# A minibinder against a helical face of a gammaproteobacterial acyltransferase

An arginine stands out on the target, an acyltransferase from Gammaproteobacteria. It places a positive charge near one end of a largely hydrophobic helical surface, and the starting design, an 83-residue minibinder, gathers several side chains around it.

Target sequence: MARSKPLLTKLRNKARDIVVVVRLSFLTRIYGMKIGEGTIISMKASVDKTNPKGVHIGRYSYVAYGAIVLTHDFINKKHVDTFIGDNVFIGAYAVITPGVSIANNVVIAAGSIVTKSIDESNCIVAGNPAKVIKRDIAIGKYGKKSD

Starting binder sequence: SPEEEESKRKLREFAQQLEDEGVTDRDEARRRAENAVKTLDPEHQRIYQIIVNAPEIQAVFASLDDAEVVMVYIRALRAAAEV

In silico complex, binder last:
Amino acid sequence: MARSKPLLTKLRNKARDIVVVVRLSFLTRIYGMKIGEGTIISMKASVDKTNPKGVHIGRYSYVAYGAIVLTHDFINKKHVDTFIGDNVFIGAYAVITPGVSIANNVVIAAGSIVTKSIDESNCIVAGNPAKVIKRDIAIGKYGKKSD
Amino acid sequence: SPEEEESKRKLREFAQQLEDEGVTDRDEARRRAENAVKTLDPEHQRIYQIIVNAPEIQAVFASLDDAEVVMVYIRALRAAAEV
């Protein structure tokens, strides 16, 4: 982060923070999604507004650009609950299919298609279908490696 | 419905007007937004009020300057228009 333009950087960070807090408030209060404190949902992510009360996301998670979180099973015409834990990173263009549960402290790599629940914490998951590709990783807020 | 679509149009228009006029007084922005919202269908009135009165939104007002608070009102109007 550049410190040579601290006022301009502070103003841009404030504007982004305002957008994030209003978006989170909107999704939780108007759509009834259950999204924990600090979680960031990209304006370009798709969280399921057909069954929004089925959306459960924990604290300090991140839903990146183009990611999709589904809570309705279009084929069987069913609404289901999808659970994403705390400190989970949902990579760009990843798809979380209806009804899965993702444990805390998980990184879902970009482009992954998660068709089964991920019960293991502290791991990286990738692929279509997504599988654990790396284990025993200390993962903190927003899926970042913690020291 | 036609009434809901008209409300969404008005919300986007009100938000754009606040932005274009460069309103920087938080009390003026609040009053103008409140007055404009009263012209909407009851559901969009309710949606706007839920957003602006949310505890997490109210909590940030103390740390924001007037221009930033006006941005919150603009964003709330635009968010309400999405429903």

That arginine is the target's R29. Binder helices 3 and 4 meet beside it, while binder helix 5 runs along the target from K14 to F26. Each round makes one change to the baseline, meaning the best design so far, and is compared with it. All structures and binding effects here are computed estimates that experiments would have to confirm.

## The turn beside target R29

The first round makes the change P55D. Binder P55 sits at the start of helix 4 and rests against target R29. The complex bearing P55D is predicted to be far looser than the baseline complex, so proline stays.

The variant has no reliable modelled position on the target, which leaves its contacts unknown. An aspartate beside an arginine looks attractive, but proline also restricts the backbone, and that rigidity may help shape this turn.

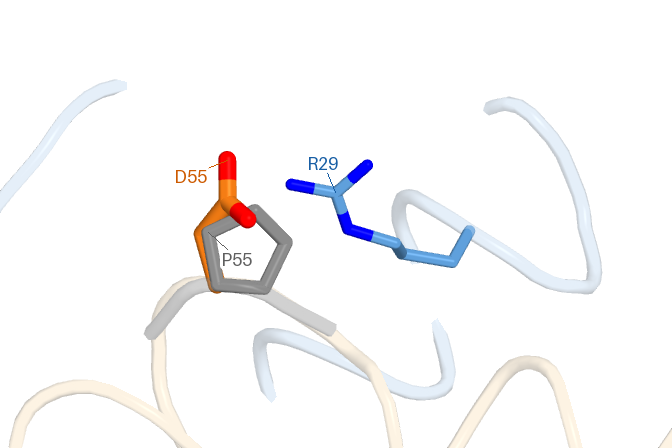
P55D near target R29, with the variant laid onto the baseline's pose, the old side chain in gray, the new one in orange and the target residue in blue. The close-ups each come from a single predicted structure, whose polar contacts are dashed; the discussion ignores those that don't recur across predictions.

Next comes A54S, in the binder loop just before helix 4, where alanine also touches target R29. The binder with A54S is expected to bind much less avidly than the baseline, and the change is dropped.

No trustworthy arrangement of the complex emerges. Serine adds only a hydroxyl, so one possibility is that this spot is too snug, or too shielded from water, to accept it.

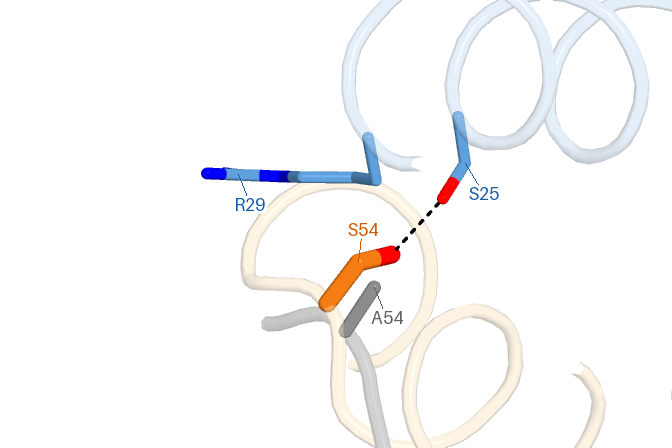
A54S on the binder, shown with target S25 and R29.

## Along helix 5

The change E68D shortens an acidic side chain on binder helix 5 that lies against target K14 and I18. Introduced into the binder, it gives a predicted affinity that is roughly conserved, and the baseline keeps E68.

D68 still touches both residues and forms a salt bridge with K14. Elsewhere, binder I51 shifts from target I30 to F26, and binder M71 loses target A15. These gains and losses may cancel, or an exposed salt bridge may simply be worth little in water.

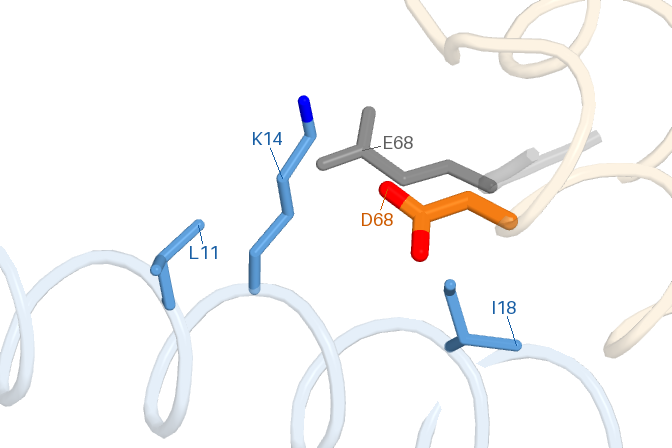
E68D on the binder, shown with target L11, K14 and I18.

At the far end of helix 5, E82R reverses the charge of a binder residue that only grazes target F26 and Y31. When it is introduced into the baseline, predicted binding declines, so it is set aside.

The variant cannot be placed with confidence, and the glutamate's faint contacts do not explain the loss. The target is rich in lysine and arginine, so added positive charge may be unwelcome even at a distance.

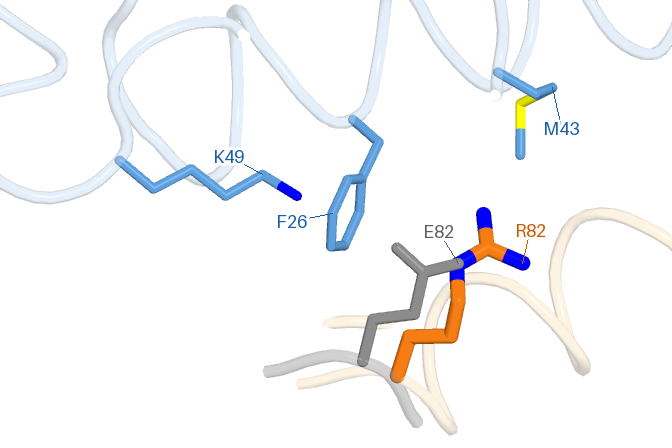
E82R on the binder, shown with target F26, M43 and K49.

In the middle of helix 5, R75W puts a broad aromatic ring where the binder's arginine lies across target V19 and V22. The resulting complex is predicted to be looser than the baseline complex, and R75 remains.

The modelled geometry is too uncertain to read. Arginine has a flexible hydrocarbon stem beneath its charged tip, which may fit over the valines more easily than a rigid ring does.

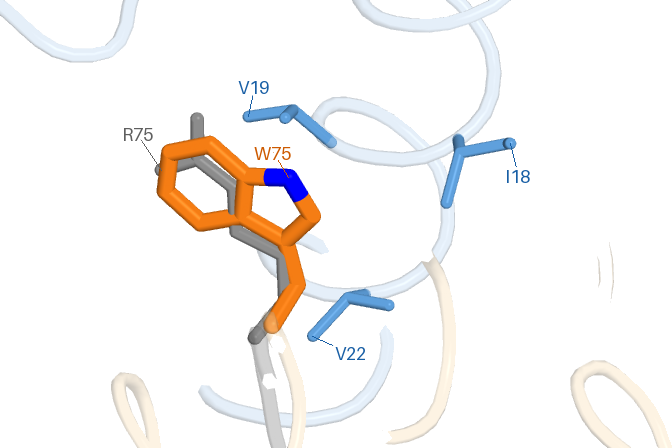
R75W on the binder, shown with target I18, V19 and V22.

The change E82I returns to the binder glutamate at the fringe of target F26 and Y31, this time with a hydrophobic side chain. This binder is expected to bind far less avidly than the baseline, so E82 is retained.

No dependable placement is found. Both isoleucine and arginine remove a negative charge here, which suggests that the charge is useful. Charge alone cannot explain why isoleucine fares so poorly, and its branched shape may also suit the helix end badly.

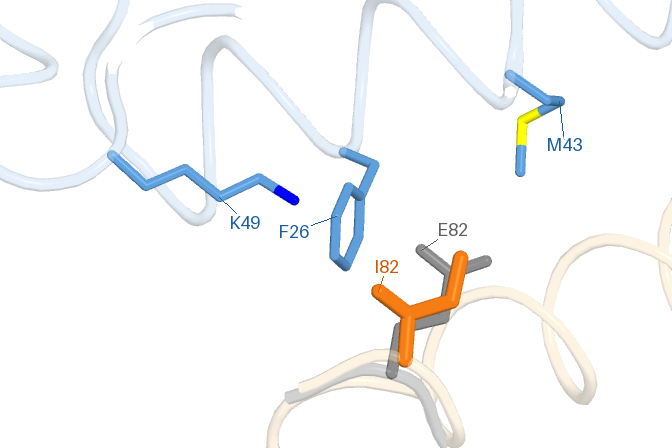
E82I on the binder, shown with target F26, M43 and K49.

## Around target S25, R29 and I30

On binder helix 3, I50W enlarges a side chain that nestles against target R29 and I30. The change gives a computed affinity that is severely compromised, and it is not kept.

Where this variant would sit is unclear. A plausible reading is that tryptophan is too bulky for the space isoleucine fills and crowds the region around R29.

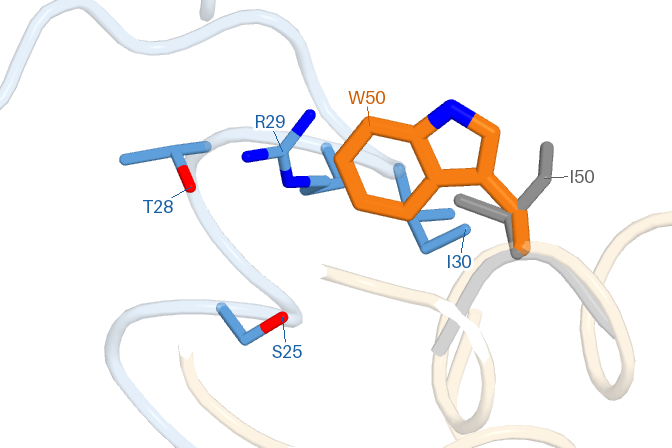
I50W laid onto the baseline's pose, with target S25, T28, R29 and I30.

The next round tests E56Q on helix 4. Binder E56 lies against target S25, hydrogen-bonds to it and forms a salt bridge with target R29. With glutamine in its place, modelled binding declines, and the baseline stands.

The new contacts cannot be assigned reliably. Glutamine has nearly the same shape and can still form hydrogen bonds, but it is neutral, so the missing charge opposite R29 is the likely cause.

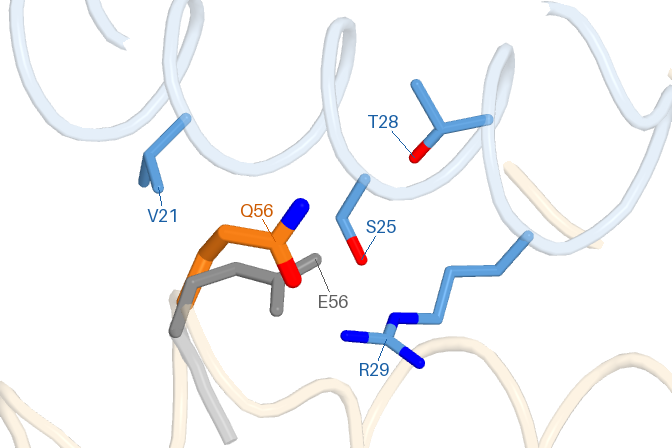
E56Q laid onto the baseline's pose, with target V21, S25, T28 and R29.

## The flanks of the target helix

The change A79E puts a longer, acidic side chain on binder helix 5, where alanine touches target F26. The complex bearing A79E is predicted to be tighter than the baseline complex, and this variant becomes the new baseline.

E79 keeps the contact with F26 and also reaches target R23, while binder I51 gains a contact with F26. The glutamate's stem probably covers the ring as its charge approaches the arginine, although no salt bridge is seen.

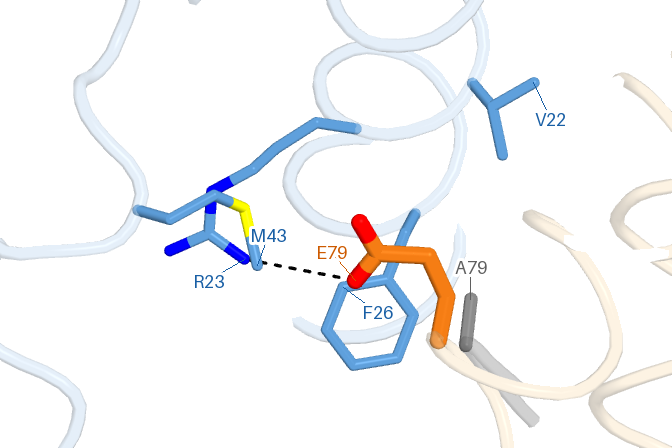
A79E on the binder, shown with target V22, R23, F26 and M43.

Back in the binder loop, A54R replaces the small residue touching target R29 with a long, positive one. This binder is expected to bind much less avidly than the new baseline, so alanine stays.

The variant finds no convincing position on the target. Repulsion from R29 could contribute, but neutral serine is also very costly here, so a lack of room for anything larger or more polar than alanine better fits both results.

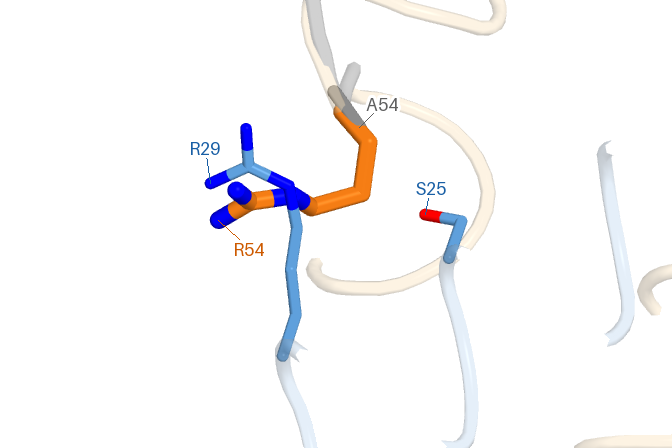
A54R laid onto the baseline's pose, with target S25 and R29.

The change R75W is now made with E79 present, again replacing the binder arginine that covers target V19 and V22. It gives a predicted affinity that is compromised, and it is not carried forward.

This time the contacts can be read. W75 touches target A15, I18 and V19 but leaves V22. Binder I51 gains target S25, binder A80 gains target F26, and binder E68 forms a salt bridge with target K14. However, binder M71 loses target A15, and binder E79 loses target R23. The ring seems to rearrange the interface at a net cost, so new contacts alone are a poor guide.

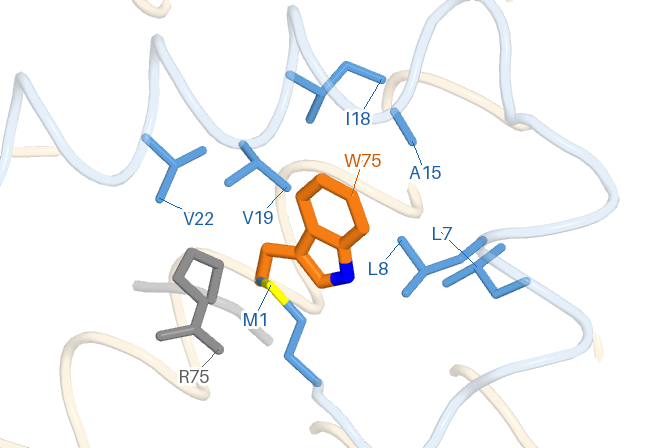
R75W on the binder, shown with target residues including A15, I18, V19 and V22.

## Helix 4 and the middle of the site

The change E56D keeps the charge but shortens the binder side chain that engages target S25 and R29. When it enters the baseline, predicted binding declines sharply, so E56 is kept.

No reliable structure of this complex is available. Aspartate is one carbon shorter and may be unable to reach both partners. Taken with E56Q, this suggests that the position needs both charge and length.

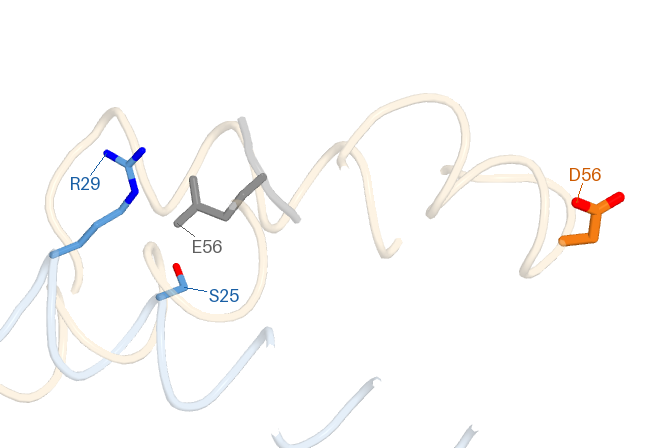
E56D laid onto the baseline's pose, with target S25 and R29.

One turn further along helix 4, V60L lengthens a binder residue that has no consistent contact with the target. The complex bearing V60L is predicted to be far tighter than the baseline complex. The baseline now carries both A79E and V60L.

L60 reaches target V21. Binder E56 also gains V21, while binder I51 gains target S25 and binder A80 gains target F26. Leucine probably fills a hydrophobic gap that valine cannot span, and its greater preference for helices may help the neighboring residues settle.

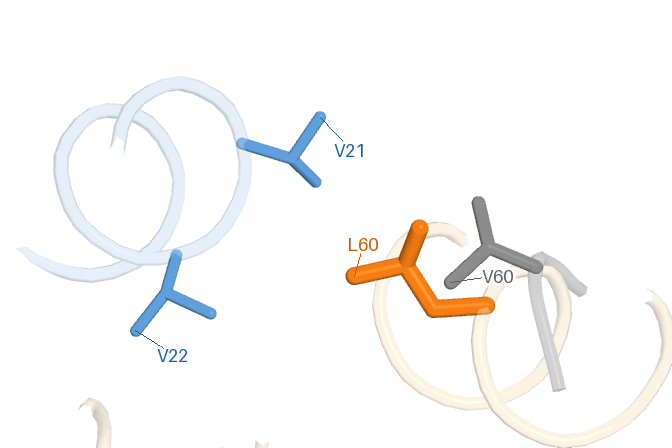
V60L on the binder, shown with target V21 and V22.

## Helix 3 and the loop after helix 4

The change I51T puts a smaller, more polar residue on binder helix 3, where isoleucine now contacts target S25, F26 and I30. The binder with I51T is expected to bind less avidly than the baseline, and isoleucine stays.

T51 only brushes F26 and I30. Binder V83 loses target I30, although binder P55 picks up a contact with target R29. Threonine keeps isoleucine's branching but probably offers too little nonpolar surface to cover this patch.

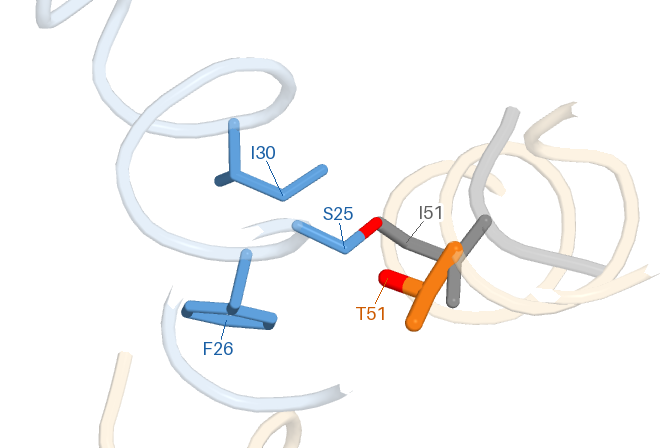
I51T on the binder, shown with target S25, F26 and I30.

In the loop after helix 4, L64K replaces a binder leucine that, in the current baseline, leans on target K14 and I18. The computed affinity is about conserved, and the baseline keeps L64.

K64 makes no lasting contact with the target, while binder E68 forms a salt bridge with target K14. That bridge may compensate, or the leucine's contacts at this edge may contribute little.

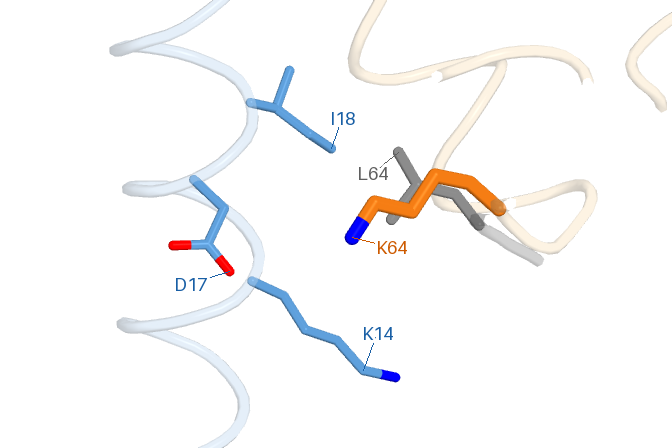
L64K on the binder, shown with target K14, D17 and I18.

The change I51K places a positive charge where the binder's isoleucine meets target S25, F26 and I30. When it is introduced, predicted binding declines steeply, and the baseline is unchanged.

The variant cannot be positioned with any certainty. Burying a charge against phenylalanine and isoleucine is probably costly, and together with I51T the result points to a need for hydrophobic bulk here.

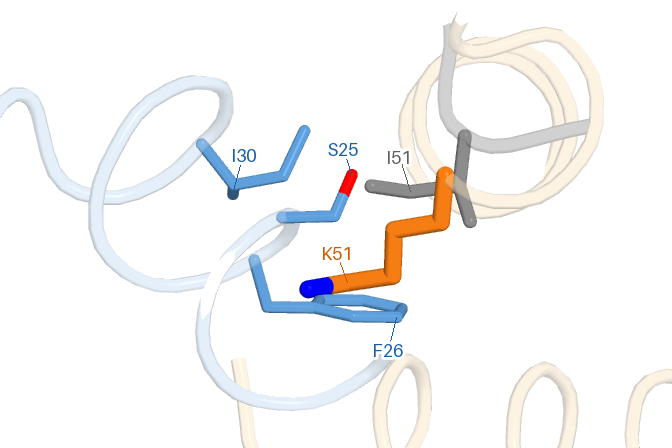
I51K laid onto the baseline's pose, with target S25, F26 and I30.

## The interface as a whole

The best design of the series is the starting binder with V60L and A79E. It is predicted to bind far better than the start, and its interface is modelled with confidence.

Final binder sequence: SPEEEESKRKLREFAQQLEDEGVTDRDEARRRAENAVKTLDPEHQRIYQIIVNAPEIQALFASLDDAEVVMVYIRALREAAEV

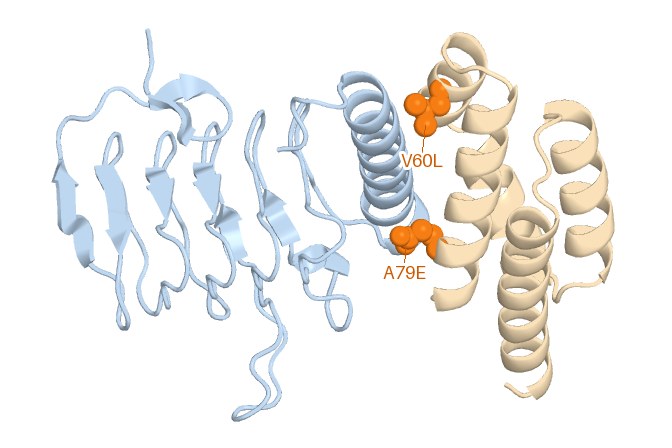
The whole final complex, with the target in pale blue, the binder in pale orange and the changed side chains, L60 and E79, as orange spheres.

The predictions favor a binder that covers the target's hydrophobic face with well-fitted aliphatic side chains. The clearest cases are leucine at binder position 60, reaching target V21, and isoleucines at positions 50 and 51, around target I30 and F26. Binder R75 suits target V19 and V22 better than tryptophan does. Binder I47, I57, M71, V72, A80 and V83 complete the modelled hydrophobic surface, though no round tests them.

Around that surface, the predictions favor glutamates: at binder position 56 for target S25 and R29, at 79 for target R23 and F26, and at 82, where the reason is less clear. The turn beside target R29 does best with the binder's compact A54 and rigid P55. The edge near target K14 is more forgiving and tolerates either E68D or L64K in the binder.

The changes to avoid in the binder, by these predictions, are tryptophan at 50 or 75, polar or charged residues at 51 or 54, aspartate at 55, loss of the glutamate at 82, and any shortening or neutralizing of E56.